Biochemist: This site on an AAA family ATPase from Actinomycetes mixes charged side chains with prolines, a tryptophan and exposed backbone. How does a nanobody cover the nonpolar parts while giving the polar groups partners in place of water?

The target sequence is: MRAVVITGAPGVGKTRLGHQLVTRYGMPAAAMDCDPIVHPWNGGEEVYDLMASTVRAALPVYREWGARVVIVTGVVLAGRAYERFQKVFEELGAEAVYYGLRADPEALAARIESDAGGRLFVEGRLAERHLDAEVPDVPGVRLVDTTRLTLMEVADAVAALERADLGPTVTGG

The starting nanobody is: QVQLQESGGGLVQPGGSLRLSCAASGSVKSILNQGWYRQPPGKQREWVATIKKDGSTLYADSVKGRFAISRDNAKNTVYLQMNDLKPEDTAVYYCNASTRFGESWGQGTQVTVSS

Structural biologist: We can compare substitutions against the baseline, the best design so far, numbering each chain sequentially rather than by an antibody scheme. All structures and binding changes here come from prediction, not from laboratory measurement.

Biochemist: What does N33D do in CDR1?

Structural biologist: Predicted affinity is much lower. N33 hydrogen-bonds to the backbone of the target's R63, while the variant cannot be placed reliably. Aspartate has a similar shape but lacks the amide's hydrogen-bond donor, and its charge may sit badly near the target's E64.

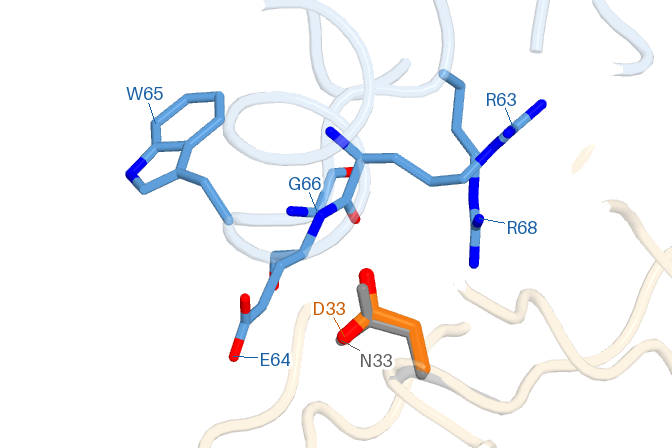
N33D laid onto the earlier pose near target R63, E64 and W65, with the old side chain gray, the new one orange and target residues blue. These views use one predicted model apiece and draw its polar contacts as dashes; the text goes by what most predictions agree on, which may be fewer bonds.

Biochemist: And its neighbor, with L32I?

Structural biologist: It scores below the baseline. L32 rests against the target's E64. With isoleucine the binding pose is uncertain, so the contacts offer no explanation.

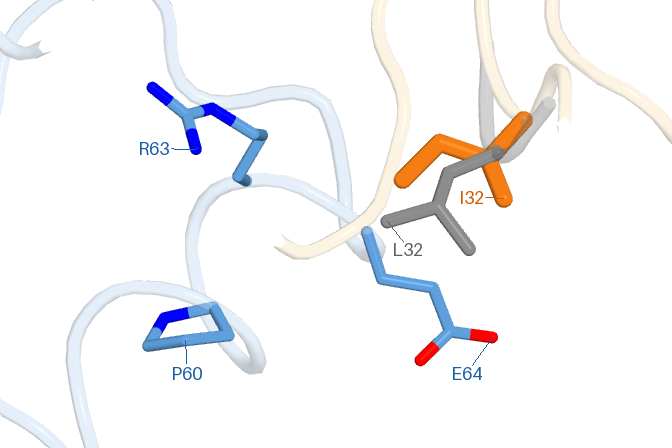
L32I beside target P60, R63 and E64.

Biochemist: What about L32V+G102R, in CDR1 and CDR3?

Structural biologist: Predicted affinity increases, and this becomes the baseline. V32 keeps the contact with target E64, and R102, like the glycine, only grazes target R63 and L92. Nearby, the binder's R100 gains a salt bridge to E64, while its F101 gains contact with target P60 and a backbone hydrogen bond to R63. CDR3 may be better seated, but neither substitution can be credited alone.

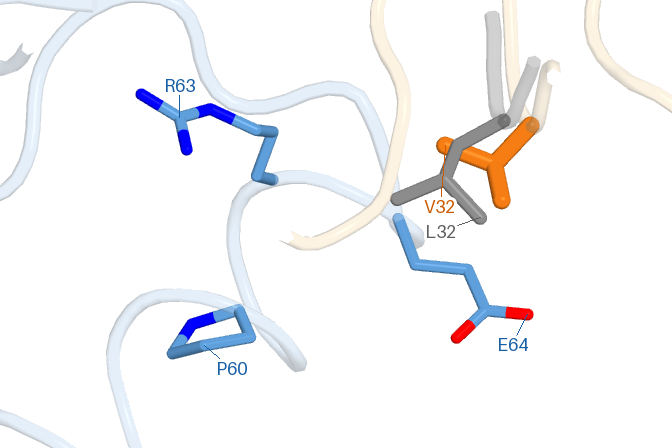
L32V beside target P60, R63 and E64.

Biochemist: How does N33S+T99D fare?

Structural biologist: The modelled interface deteriorates sharply. In the baseline, N33 bonds to the target's R63 backbone and T99, in CDR3, just brushes that residue. The variant has no dependable pose. Serine may be too short for the bond, though the added charge could also be responsible.

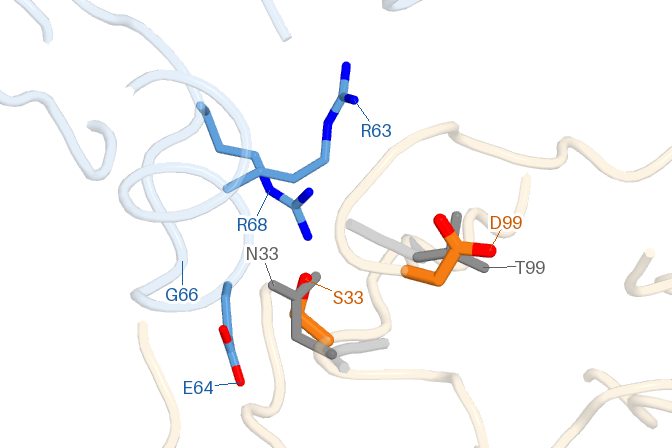
N33S+T99D near target R63, E64, G66 and R68.

Biochemist: What happens with L58W in CDR2?

Structural biologist: This design is superior by the score and is carried forward. Leucine touches only the target's P28, whereas tryptophan also covers W65 and G66. Its broad, flat ring plausibly buries more of this patch, where proline and glycine suit close aromatic packing.

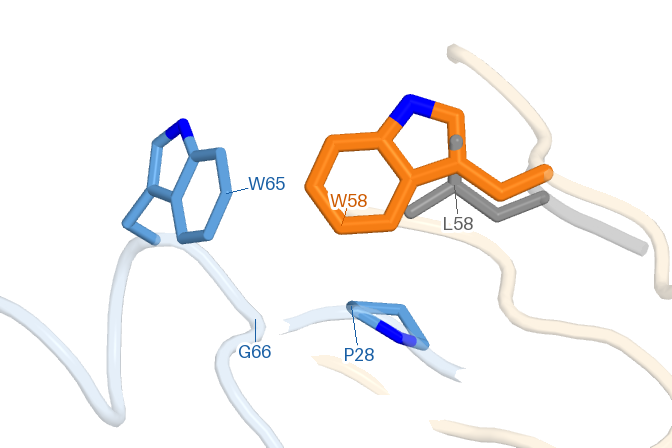
L58W with target P28, W65 and G66.

Biochemist: And W58L+R102D?

Structural biologist: Predicted affinity decreases. Leucine gives up target W65 and G66, keeping P28, while D102 stays at the fringe near R63, as arginine does. The lost coverage fits the previous comparison, but the charge reversal may contribute.

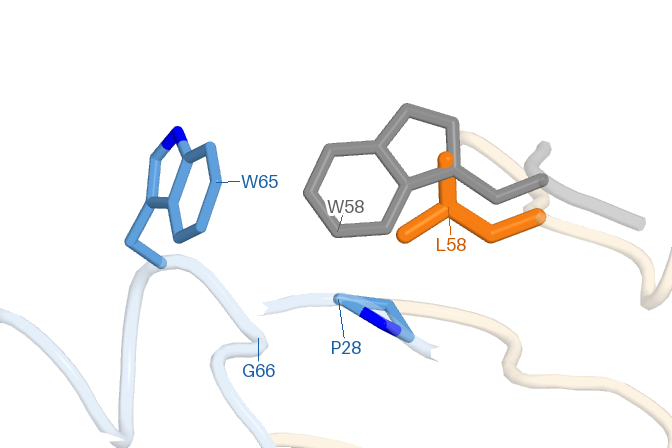
W58L with target P28, W65 and G66.

Biochemist: What if the side chain goes altogether, as in N33G?

Structural biologist: That scores far below the baseline. N33 here hydrogen-bonds to the backbone of target R63 and E64, and glycine makes no lasting contact. This suggests that the amide anchors CDR1 to the helix.

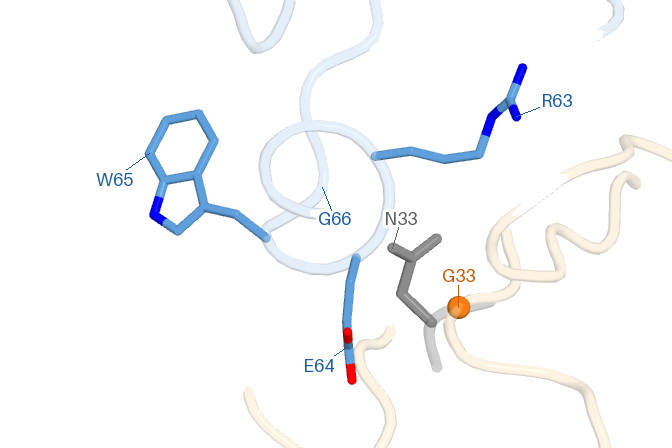
N33G near target R63, E64, W65 and G66.

Biochemist: How about R102L by itself?

Structural biologist: Predicted affinity is lower. Both side chains merely skim the target's R63, so direct contacts do not explain it. A polar residue may be more comfortable at this edge of CDR3.

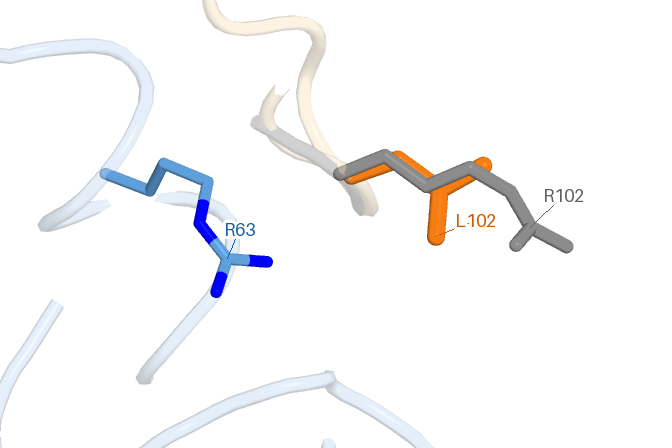
R102L near target R63.

Biochemist: Next door, what does F101M do?

Structural biologist: The modelled interface improves, giving a new baseline. Methionine keeps the backbone hydrogen bond to target R63 and the contact with L92, though not phenylalanine's contact with P60. The binder's framework Q44 also picks up target G167. A flexible chain may fit between the helices more easily than a rigid ring, but the contacts do not settle it.

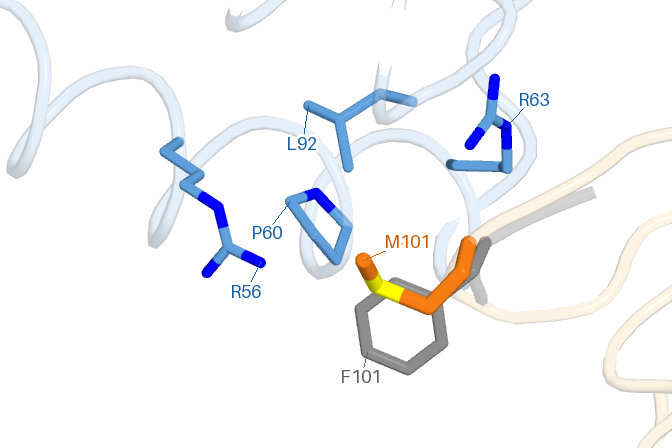
F101M among target R56, P60, R63 and L92.

Biochemist: And R100W, also in CDR3?

Structural biologist: Predicted affinity decreases greatly. Arginine lies against target P60, bonds through its backbone to R63 and forms a salt bridge with E64. Tryptophan keeps the P60 and R63 contacts and lies against V61 and E64, but the salt bridge goes, as does the Q44 contact with G167. Extra nonpolar surface apparently cannot replace the charge pair.

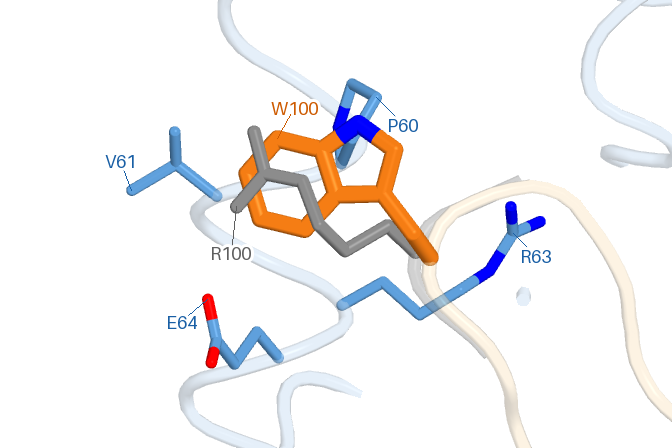
R100W with target P60, V61, R63 and E64.

Biochemist: What comes of V32P+W58F?

Structural biologist: It is far inferior by the score. In the baseline, V32 meets target E64 and W58 spans P28, W65 and G66, but the variant's placement is unreliable. Proline could distort CDR1, and phenylalanine offers a smaller ring. Their effects cannot be separated.

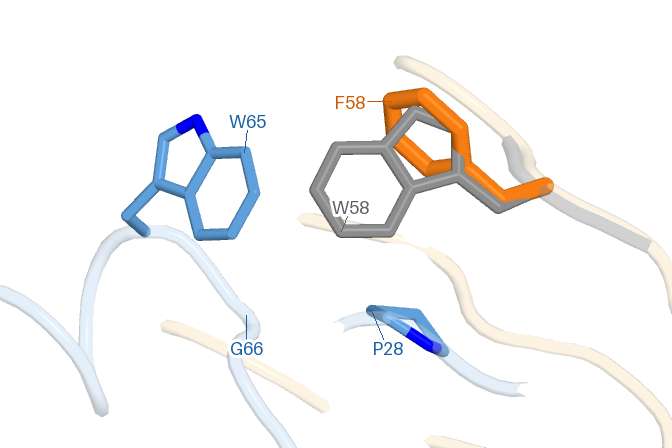
W58F laid onto the earlier pose beside target P28, W65 and G66.

Biochemist: N33Q keeps the amide. How does it compare?

Structural biologist: It scores below the baseline. Glutamine leans on the target's G66 and loses the hydrogen bond to the R63 backbone. The extra methylene probably carries the amide out of position, so reach seems to matter along with chemistry.

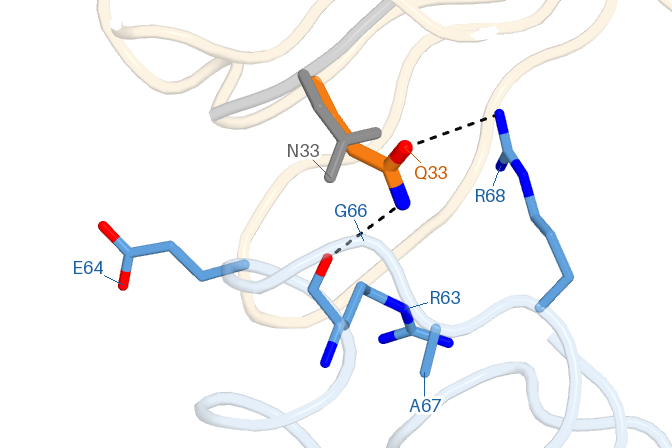
N33Q near target R63, E64 and G66.

Biochemist: And W58Y+R100L?

Structural biologist: Predicted affinity is much lower, and no trustworthy pose emerges. Leucine cannot reproduce arginine's salt bridge to target E64, and tyrosine may cover less of P28, W65 and G66 than tryptophan. Either or both could be responsible.

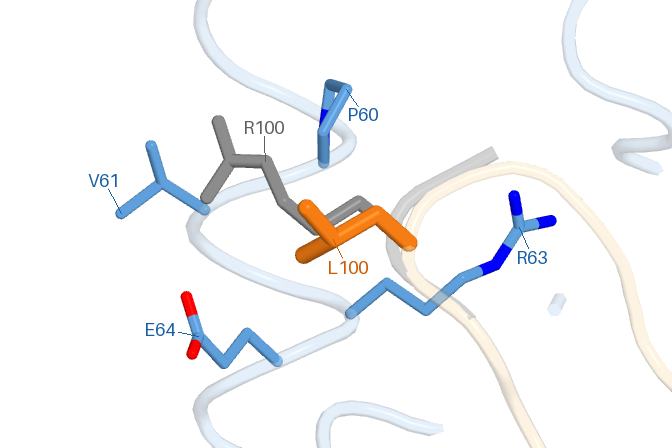
R100L near target P60, V61, R63 and E64.

Biochemist: What about N33I+W58L?

Structural biologist: The modelled interface deteriorates markedly. Isoleucine trades the hydrogen bond to the target's R63 backbone for contact with G66, and L58 hardly reaches even P28. The binder's K52 stops resting on target W65, its S98 loses a hydrogen bond to R68, and its E103 loses a salt bridge to R63. A new bond from binder N96 to R68 does not compensate. Such scattered changes suggest that the whole interface shifts.

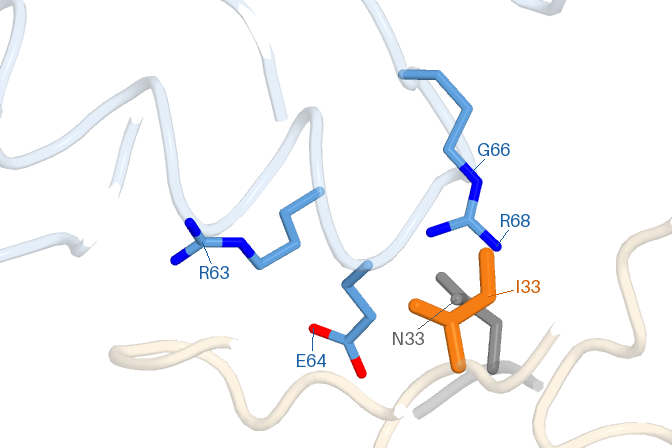
N33I near target R63, E64, G66 and R68.

Biochemist: What does N96S+E103D do in CDR3?

Structural biologist: Predicted affinity is higher, and both substitutions are kept. N96 only brushes target R68, and serine has no persistent contact. Like glutamate, D103 bonds to the target's M1 backbone and forms salt bridges with R63 and R68, but it nestles against R63 instead of M1. The shorter acid may hold those charges more snugly, although serine could contribute too.

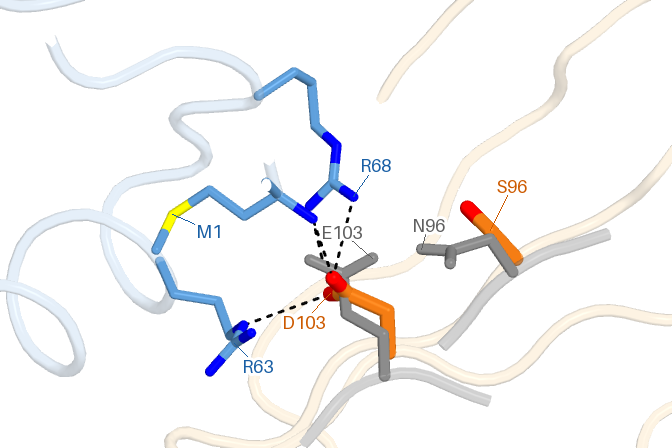
N96S+E103D with target M1, R63 and R68.

Biochemist: How does W58L+R100Q fare?

Structural biologist: It scores far below the baseline. L58 retains only target P28. Q100 keeps the P60 contact and the backbone bond to R63, but offers E64 a neutral hydrogen bond in place of a salt bridge. The binder's N33 also loses its bond to the E64 backbone. Both substitutions plausibly cost something.

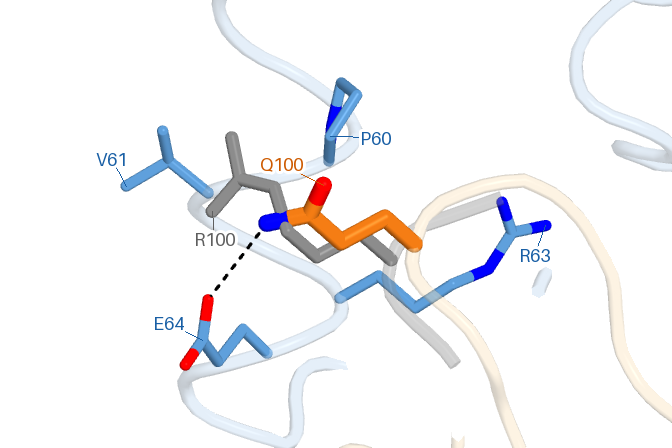
R100Q with target P60, V61, R63 and E64.

Biochemist: And R100F alone?

Structural biologist: Predicted affinity decreases. Phenylalanine preserves the contacts with target P60 and E64 and the backbone bond to R63. However, the salt bridge disappears, and binder K52 no longer rests on target W65. As with tryptophan, the missing positive charge is the likely cause.

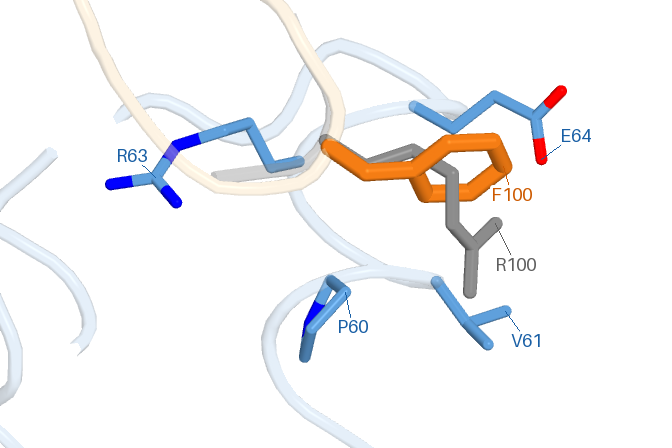
R100F with target P60, V61, R63 and E64.

Biochemist: Which design is best overall?

Structural biologist: The one carrying L32V+L58W+N96S+F101M+G102R+E103D. It scores far above the starting nanobody, and its interface is predicted with confidence. In this complex, M101 touches target P60 as well as L92, and R102 hydrogen-bonds to the target's E91 backbone.

Its sequence is: QVQLQESGGGLVQPGGSLRLSCAASGSVKSIVNQGWYRQPPGKQREWVATIKKDGSTWYADSVKGRFAISRDNAKNTVYLQMNDLKPEDTAVYYCSASTRMRDSWGQGTQVTVSS

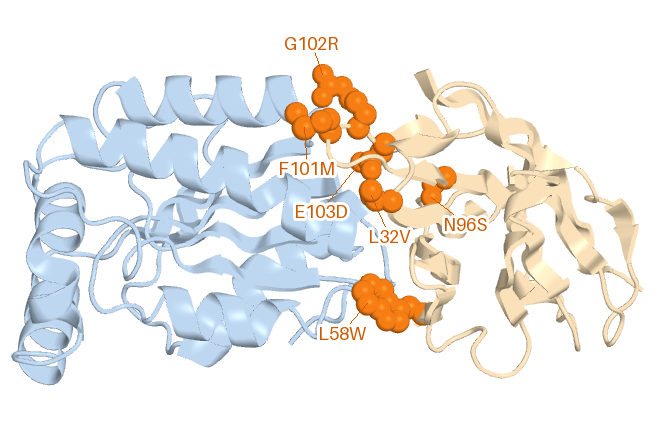
The whole final complex, with the target pale blue, the binder pale orange and side chains that differ from the start as orange spheres.

Biochemist: So what does this target want from a binder?

Structural biologist: The predictions favor asparagine at binder position 33 for the exposed backbone of target R63 and E64, arginine at 100 to pair with E64, and an acid at 103 for R63 and R68. For packing, they favor tryptophan at 58 over target P28, W65 and G66, and methionine at 101 against L92. V32 with R102, and S96 with D103, are supported as pairs.

Unvaried binder residues complete the modelled interface: Y37 and S98 bond to target R68, W47 covers M27 and P28, K52 meets W65, and Q44 and E46 reach the stretch from A164 to T169.

The predictions argue against changing the length or chemistry of N33, trading R100's charge for aromatic bulk, shrinking W58 or putting leucine at 102. Added bulk is favored where it covers more of the target without displacing a polar partner.